Q: A tyrosine is the only aromatic residue in the patch where this antibody Fv sits on its target, the bacterial exodeoxyribonuclease 7 small subunit.

The target sequence is MSEKKNEMTFEQAISSLEALVKTLESGELPLEDAMRQYEQGVKLAAYCSKKLNEAKLKIEELKQPHDEAGV

The starting antibody is VH: QVQLVQSGAEVKKPGASVKVSCKASGYTFTSFYMHWVRQAPGQGLEWMGWIIIFKGKTNYAQKVQGRVTMTADTSTSTAYMDLRSLRSDDTAVYYCARGPVTLPMDVWGQGTTVTVSS VL: DIVMTQTPLSLSVTPGQPASISCKSSQSLLNPIGNTLLYWYLQKPGQPPQLLIYEASYRKSGVPDRFSGSGSGTDFTLKISRVEAEDVGIYYCMQDVGEQLTFGQGTKVEIK

In silico complex, binder last:
Amino acid sequence: MSEKKNEMTFEQAISSLEALVKTLESGELPLEDAMRQYEQGVKLAAYCSKKLNEAKLKIEELKQPHDEAGV
Amino acid sequence: QVQLVQSGAEVKKPGASVKVSCKASGYTFTSFYMHWVRQAPGQGLEWMGWIIIFKGKTNYAQKVQGRVTMTADTSTSTAYMDLRSLRSDDTAVYYCARGPVTLPMDVWGQGTTVTVSS
Amino acid sequence: DIVMTQTPLSLSVTPGQPASISCKSSQSLLNPIGNTLLYWYLQKPGQPPQLLIYEASYRKSGVPDRFSGSGSGTDFTLKISRVEAEDVGIYYCMQDVGEQLTFGQGTKVEIK
Repeated sequence: MSEKKNEMTFEQAISSLEALVKTLESGELPLEDAMRQYEQGVKLAAYCSKKLNEAKLKIEELKQPHDEAGV
Repeated sequence: QVQLVQSGAEVKKPGASVKVSCKASGYTFTSFYMHWVRQAPGQGLEWMGWIIIFKGKTNYAQKVQGRVTMTADTSTSTAYMDLRSLRSDDTAVYYCARGPVTLPMDVWGQGTTVTVSS
Repeated sequence: DIVMTQTPLSLSVTPGQPASISCKSSQSLLNPIGNTLLYWYLQKPGQPPQLLIYEASYRKSGVPDRFSGSGSGTDFTLKISRVEAEDVGIYYCMQDVGEQLTFGQGTKVEIK
């Protein structure tokens, strides 16, 4: 583990993705720069999906009787 | 041609406010971020914040949080930066700069000189 | 805030010779999706800044190939393979990995 990655909240990620899509839809970037932005969009979408799945799993974990001290 | 044209120079007293405008042309205004950056005389660049034009969401530099408001008028393709409670150390050239997420500040305005003196 | 430290602060270069500018961050600029959010800007005399390099190593469209960026984590370098008169000005590194964008203090490049 040579580096620690910085955190990005789901809201930050989704806002960035929305803005990225808006720019790409405009068609106003040079092709080379637009391709880099598209590549980042794919990664960002995958990150958003990952954060959603983590939230679903956390919700299921909180429903467990063990977490509520209901021994 | 993508262009950002800023309002003219301002001279203010401490405690006053200033509102700098940035008129965009040659591109789809709502499809990009707008950043504001300032540069005190003889000093480096200091980021002040950004606004996501199409949704109005803002993020301000901690140093100016509470004193700055960034807005946009999509009908005139104009962004605004309002800085309140001015101090002498707010004397700077203020730039607007647009950019997509992955190329922040790829096009800059010409700058607006704001001088704060008693 | 992430502190960006540039060295040297001033550089005097013979035309046609290489130049190298270092930028060091107080913490990693790698974001959660695997991108290094380090940027280089040039401010020529009397002009607003212009973007040269994005994401540490990608040249913005239209930037000459004598400019190259490299590095990862906390240590970054901008190289100019052969400095030309039009390259004079102040170079800034900038990070966009946190909520607070910050610039280095700048490196002035001039011709001797």

How should I read what follows?

A: Every structure and binding effect here is computed, with nothing measured. Numbering runs sequentially along each chain. Antibody residues are marked heavy-chain or light-chain, and the rest are the target's. Each variant builds on the current lead, initially the starting antibody, and its edits are kept only if predicted binding improves.

Q: Heavy-chain Asp106, which grazes target Leu29, goes to Leu. How does that stack up against the current lead?

A: Behind it in predicted binding. Leucine still only grazes Leu29, while light-chain Tyr54 and Ser61 lose their hydrogen bonds to target Asp33. The cost may be indirect.

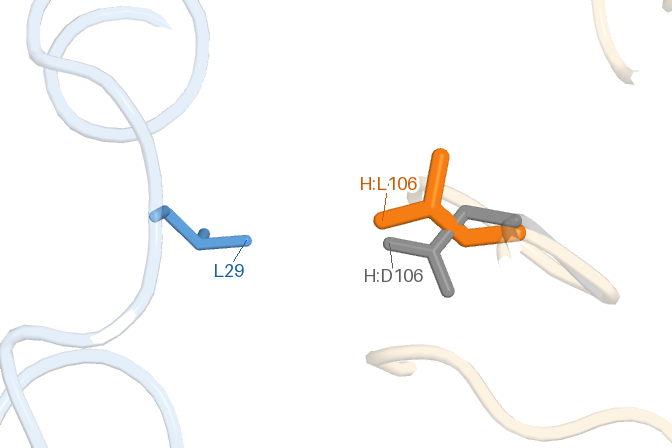
Heavy-chain Asp106 to Leu beside target Leu29, with the old side chain gray, the new one orange and the target blue. Each close-up shows one of several predicted models, with close polar atoms joined by dashes; a bond that most other predictions lack is treated as absent in the text.

Q: Take heavy-chain Ile52 to Tyr with light-chain Val97 to Asp. The isoleucine brushes target Ser15, and the valine rests on Asn6. I only have budget for improvements. Does this qualify?

A: It doesn't; predicted binding is flat. Tyrosine reaches Ala19, but aspartate leaves Asn6, and heavy-chain Phe54 loses Glu18 and Ala19. Gains and losses may cancel.

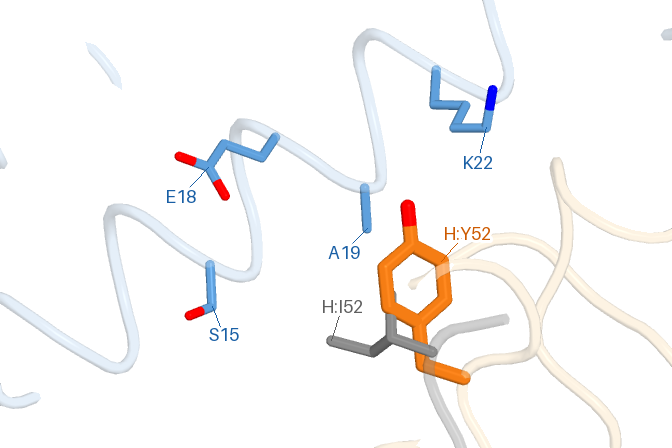
Heavy-chain Ile52 to Tyr near target Ser15, Glu18 and Ala19.

Q: Heavy-chain Ser31 touches target Lys22 and hydrogen-bonds to its backbone, while its own backbone bonds to Thr23. Does Ser31 to Tyr bind more tightly?

A: No, modelled binding is weaker. The ring lies against Lys22 and Ser26, keeping the Thr23 bond but losing the one to Lys22. It may be too bulky this close to the helix.

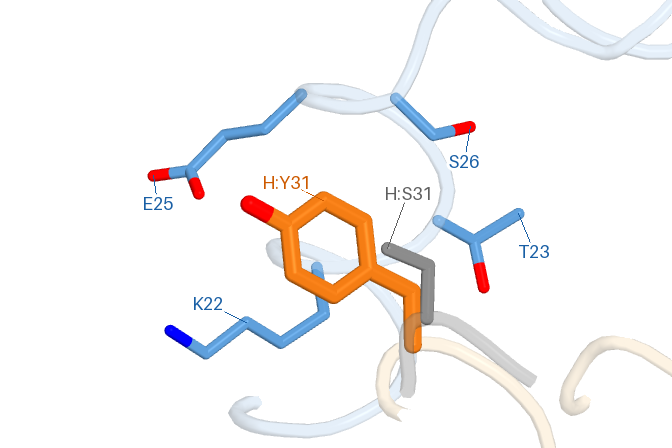
Heavy-chain Ser31 to Tyr near target Lys22, Thr23 and Ser26.

Q: Light-chain Asn35 hydrogen-bonds to target Gln40 and Lys43. How does Asn35 to Ala compare?

A: It is predicted to be ahead, and becomes the current lead. Alanine only skims Gln40, and light-chain Tyr54 settles against target Asp33. Perhaps asparagine's bonds do not repay the cost of stripping water from its amide, and a smaller residue fits more easily.

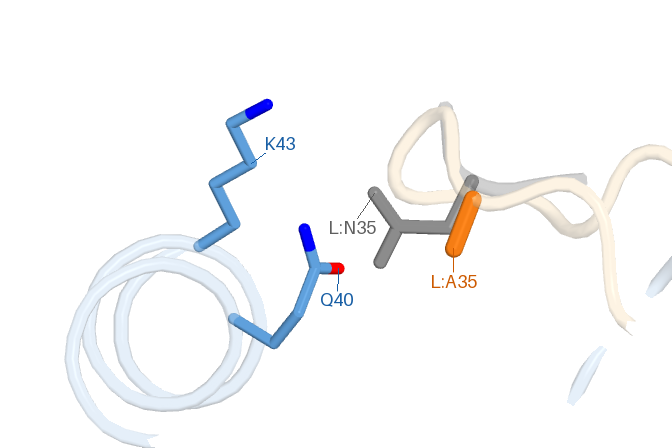
Light-chain Asn35 to Ala near target Gln40 and Lys43.

Q: Consider heavy-chain Ser31 to His, Phe54 to Tyr and Lys55 to Tyr. The serine bonds to target Lys22 and Thr23, the phenylalanine covers Glu18, Ala19 and Lys22, and the lysine bonds to Ser15 and forms a salt bridge with Glu18. Worth my budget?

A: No, computed binding goes down. Histidine loses the Lys22 hydrogen bond, heavy-chain Tyr54 reaches only Lys22, and heavy-chain Tyr55 merely leans on Glu18. Losing the charge pair plausibly contributes.

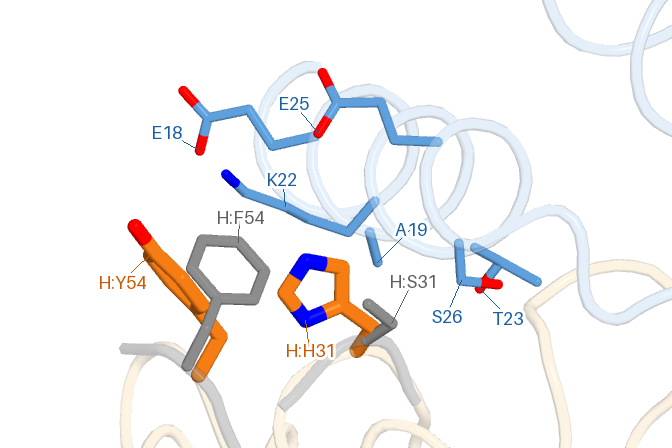
Heavy-chain Ser31 to His and Phe54 to Tyr near target Glu18, Ala19, Lys22 and Thr23.

Q: Heavy-chain Thr28, hydrogen-bonded to target Glu28, goes to Tyr. Light-chain Ile33, nestled against Lys43, Leu44 and Tyr47, goes to Gln. Is binding tighter?

A: No, it is predicted to be far weaker. The new tyrosine touches Ser26 and Glu28 but keeps only the backbone hydrogen bond, and glutamine loses Tyr47. A polar amide probably suits that greasy patch poorly, though either edit could be responsible.

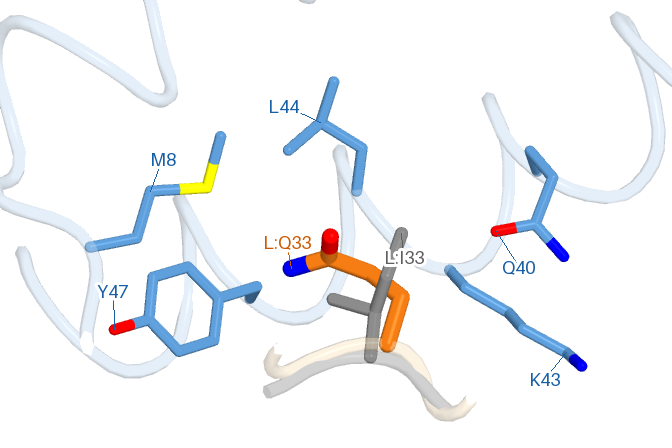
Light-chain Ile33 to Gln near target Lys43, Leu44 and Tyr47.

Q: Heavy-chain Pro100, against target Thr23 and Leu29, goes to Gly. With it come light-chain Ala35 to Arg and Arg59 to Phe, whose old side chains graze Gln40 and Asp33 respectively. Where does that land?

A: Far behind, by prediction. Glycine and phenylalanine make no lasting contact, arginine presses on Gln40, and hydrogen bonds to Ser15, Gln37 and Asp33 disappear. A looser loop or crowding by arginine could explain it.

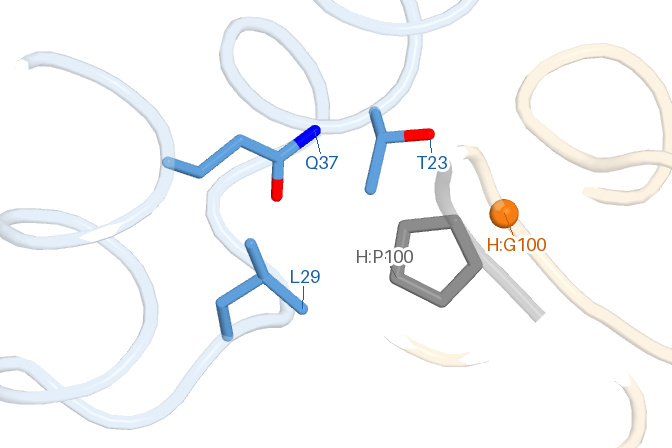
Heavy-chain Pro100 to Gly near target Thr23, Leu29 and Gln37.

Q: Suppose that same heavy-chain Pro100 goes to Ala, heavy-chain Asp106, now without steady contact, to Ser, and light-chain Val97, just brushing Asn6, to Leu. Does that qualify?

A: It doesn't; expected binding is flat. Alanine keeps Thr23 but loses Leu29, which heavy-chain Phe32 picks up, and the new leucine rests on Asn6. The packing seems mostly redistributed.

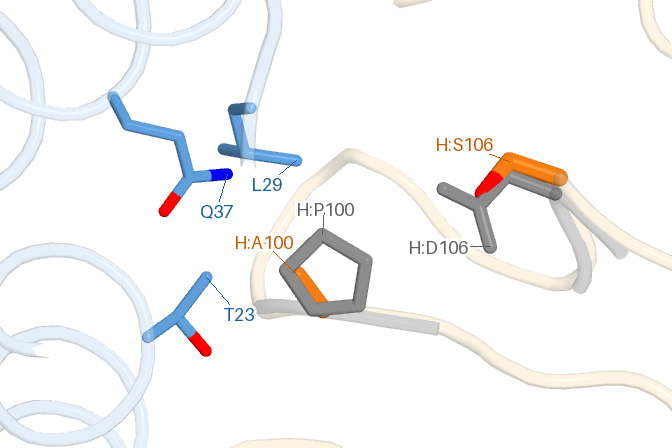
Heavy-chain Pro100 to Ala and Asp106 to Ser near target Thr23, Leu29 and Gln37.

Q: What of heavy-chain Thr28 to His and Lys55 to Gln? The threonine bonds to target Glu28, the lysine to Ser15 and Glu18. Any tighter?

A: No, modelled binding is weaker. Histidine preserves the Glu28 bonds and adds contact with Ser26. Glutamine touches Ser15 and replaces the Glu18 salt bridge with a neutral hydrogen bond, so the missing charge is a reasonable suspect.

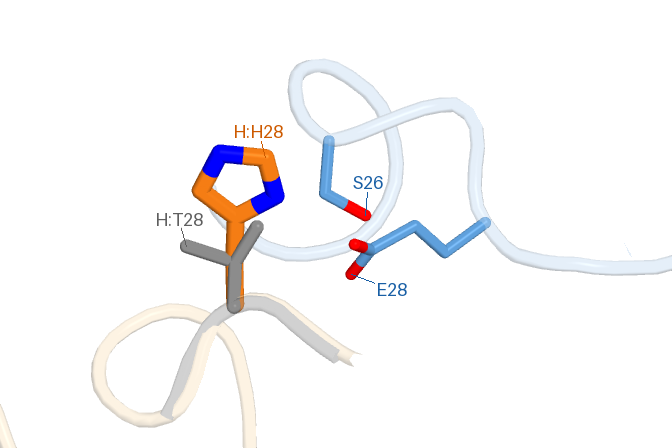
Heavy-chain Thr28 to His near target Ser26 and Glu28.

Q: How does heavy-chain Ser31 to Ala stack up, given the serine's bonds to target Lys22 and Thr23?

A: Roughly level in the predictions. Alanine still touches Lys22 and bonds to Thr23 through its backbone, suggesting that the hydroxyl is dispensable.

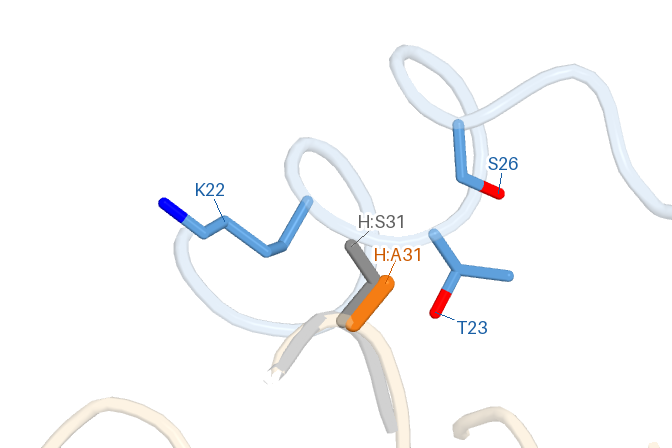
Heavy-chain Ser31 to Ala near target Lys22, Thr23 and Ser26.

Q: Light-chain Tyr54, in the framework, hydrogen-bonds to target Asp33 and lies against it and Arg36. Does Tyr54 to Lys earn a place in my budget?

A: No, computed binding is about the same. Lysine forms a salt bridge with Asp33 but leaves Arg36, which also loses its bond to light-chain Tyr58. It looks like an even trade.

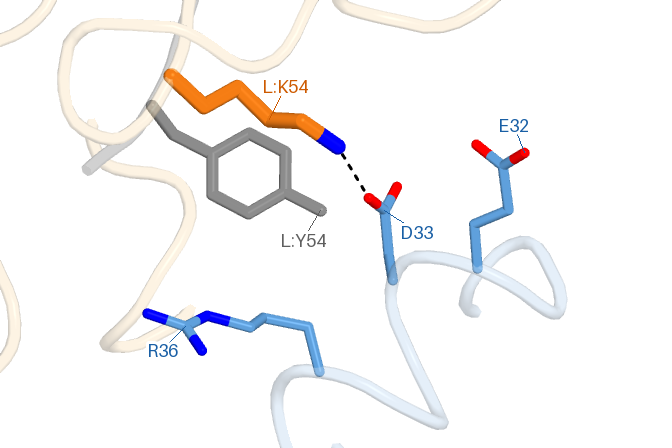
Light-chain Tyr54 to Lys near target Asp33 and Arg36.

Q: Now heavy-chain Ser31 to Asp, Phe54 to Thr and Val101 to Ala. The serine meets target Lys22 and Thr23, the phenylalanine Glu18, Ala19 and Lys22, and the valine Ser16, Ala19 and Leu20. Does it bind more tightly?

A: No, predicted binding is far weaker, and the complex is too uncertain for contacts to be read. Shrinking two hydrophobic side chains on the same helix may remove too much support.

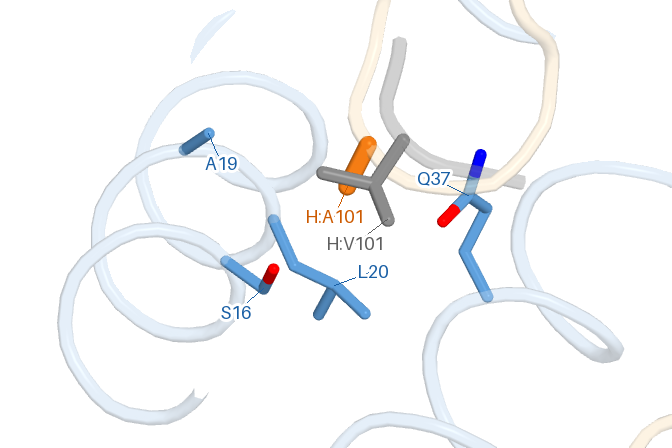
Heavy-chain Val101 to Ala near target Ser16, Ala19 and Leu20.

Q: On that same patch, heavy-chain Val101 goes to Ile, while light-chain Ser28, whose backbone bonds to Asn6, goes to Asn. How does this compare?

A: It is modelled as falling behind. The Asn6 bond survives, but isoleucine holds only Leu20. Its extra carbon may prevent close seating against Ser16 and Ala19, although the edits are not separated.

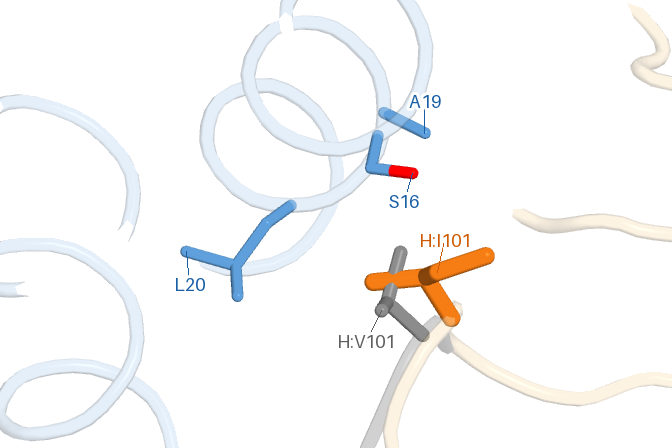
Heavy-chain Val101 to Ile near target Ser16, Ala19 and Leu20.

Q: Pair heavy-chain Pro100 to Ala with light-chain Ser61 to Tyr. The proline contacts target Thr23 and Leu29; the serine touches Pro30 and bonds through its backbone to Asp33. Does this qualify?

A: It qualifies; predicted binding goes up, and both edits enter the current lead. Alanine keeps Thr23, heavy-chain Phe32 takes over Leu29, and tyrosine retains serine's partners. Its ring may cover Pro30 better, as aromatics often do with proline, but neither edit is tested alone.

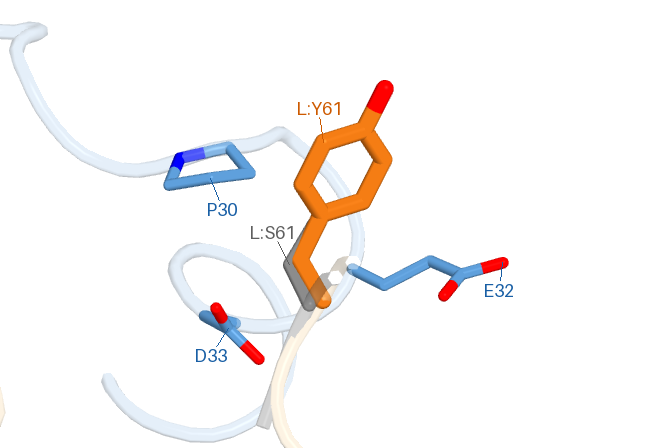
Light-chain Ser61 to Tyr near target Pro30 and Asp33.

Q: In this lead, heavy-chain Ser31 still bonds to target Lys22 and Thr23. Does Ser31 to Ala tighten binding here?

A: No, computed binding is essentially unchanged. The Lys22 bond goes, while the backbone bonds to Thr23 remain and presumably matter more.

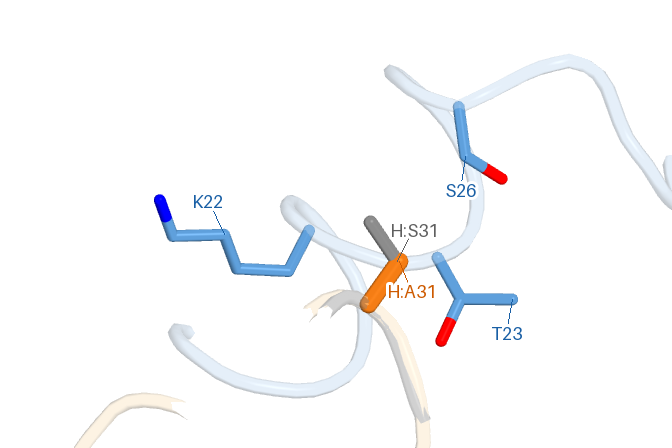
Heavy-chain Ser31 to Ala beside target Lys22, Thr23 and Ser26.

Q: Combine that heavy-chain Ser31 to Ala with heavy-chain Tyr33 to Ile and light-chain Asp96 to Asn. The tyrosine rests on target Ala19, and the aspartate has no stable contact. How does it stack up?

A: Ahead in predicted binding, so all three join the current lead. Alanine keeps Thr23, isoleucine keeps Ala19, and asparagine makes no stable contact either. Heavy-chain Thr102 gains packing against Gln37, while heavy-chain Lys55 loses its Ser15 bond. These contacts don't clearly explain the gain.

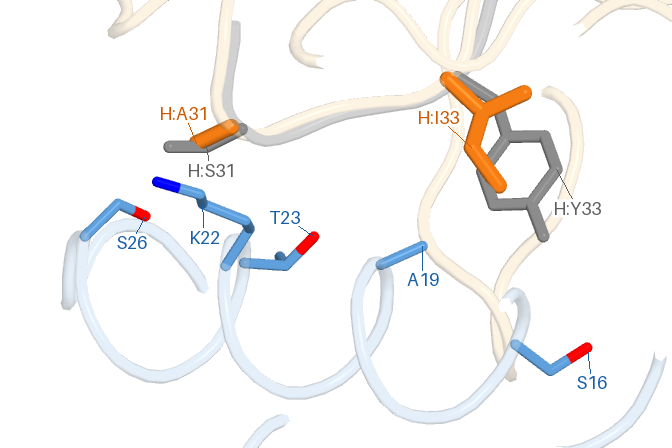
Heavy-chain Ser31 to Ala and Tyr33 to Ile near target Ala19, Lys22 and Thr23.

Q: Heavy-chain Lys55, paired with target Glu18, goes to Arg. Heavy-chain Val101, on Ser16, Ala19 and Leu20, goes to Met. Light-chain Tyr61, on Pro30 and bonded to Asp33, goes to His. Worth funding?

A: No, expected binding goes down. Arginine keeps the salt bridge, but methionine loses Ala19 and histidine loses the Asp33 bond. Heavy-chain Thr102 also loses its packing against Gln37 and Gln40, possibly because the longer methionine shifts their shared loop.

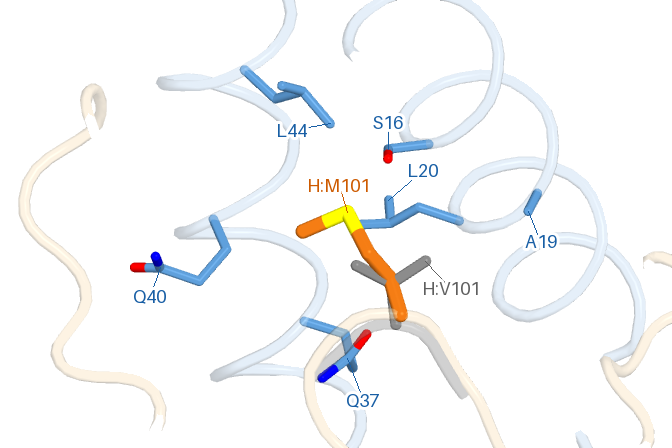
Heavy-chain Val101 to Met near target Ser16, Ala19, Leu20, Gln37 and Gln40.

Q: Heavy-chain Lys55, again paired with target Glu18, goes to Tyr, and light-chain Ala35, skimming Gln40, goes to His. Is that tighter?

A: No, modelled binding is far weaker. Tyrosine touches Glu18 without a charge to offer. Histidine contacts Gln40 and hydrogen-bonds to Lys43, while light-chain Tyr61 loses its Asp33 bond. The lost salt bridge, the added bulk or both probably outweigh the new contacts.

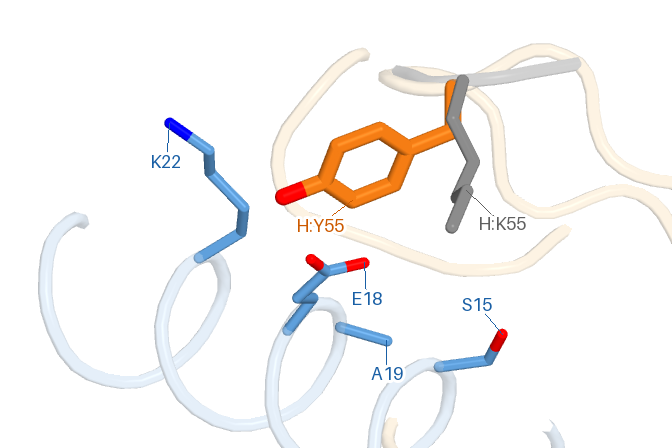
Heavy-chain Lys55 to Tyr near target Ser15 and Glu18.

Q: Which design comes out best overall?

A: The one carrying heavy-chain Ser31 to Ala, Tyr33 to Ile and Pro100 to Ala, with light-chain Asn35 to Ala, Ser61 to Tyr and Asp96 to Asn. It is predicted to bind far better than the start, with a confidently modelled interface.

Its sequence is VH: QVQLVQSGAEVKKPGASVKVSCKASGYTFTAFIMHWVRQAPGQGLEWMGWIIIFKGKTNYAQKVQGRVTMTADTSTSTAYMDLRSLRSDDTAVYYCARGAVTLPMDVWGQGTTVTVSS VL: DIVMTQTPLSLSVTPGQPASISCKSSQSLLNPIGATLLYWYLQKPGQPPQLLIYEASYRKYGVPDRFSGSGSGTDFTLKISRVEAEDVGIYYCMQNVGEQLTFGQGTKVEIK

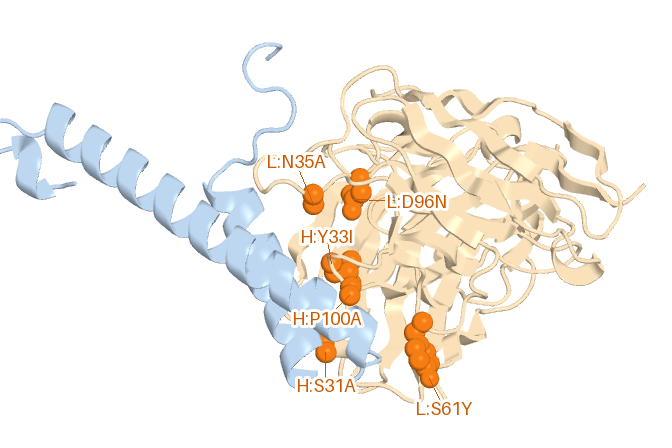
The whole final complex, with the target pale blue, the antibody pale orange and side chains that differ from the start as orange spheres.

Q: So what does this target want from a binder?

A: The predictions favor compact hydrophobic side chains against its helices: heavy-chain Val101 on Ser16, Ala19 and Leu20, heavy-chain Ile33 on Ala19, heavy-chain Leu103 on Leu29, and light-chain Ile33 on Leu44 and Tyr47. Aromatic rings cover other surfaces, with heavy-chain Phe32 on Leu29, heavy-chain Phe54 on Lys22 and light-chain Tyr61 on Pro30.

They also favor a positive charge at heavy-chain 55 facing Glu18, and retain hydrogen bonds from heavy-chain Thr28 to Glu28, heavy-chain Thr102 to Gln37 and light-chain Tyr54 to Asp33. Small residues suit light-chain 35 and heavy-chain 31.

They argue against bulk at those two positions and leucine at heavy-chain 106. More tentatively, since the edits come in combinations, they discourage resizing heavy-chain Val101, neutralizing heavy-chain Lys55, placing a ring at heavy-chain 28 or glycine at heavy-chain 100, and making light-chain Ile33 polar.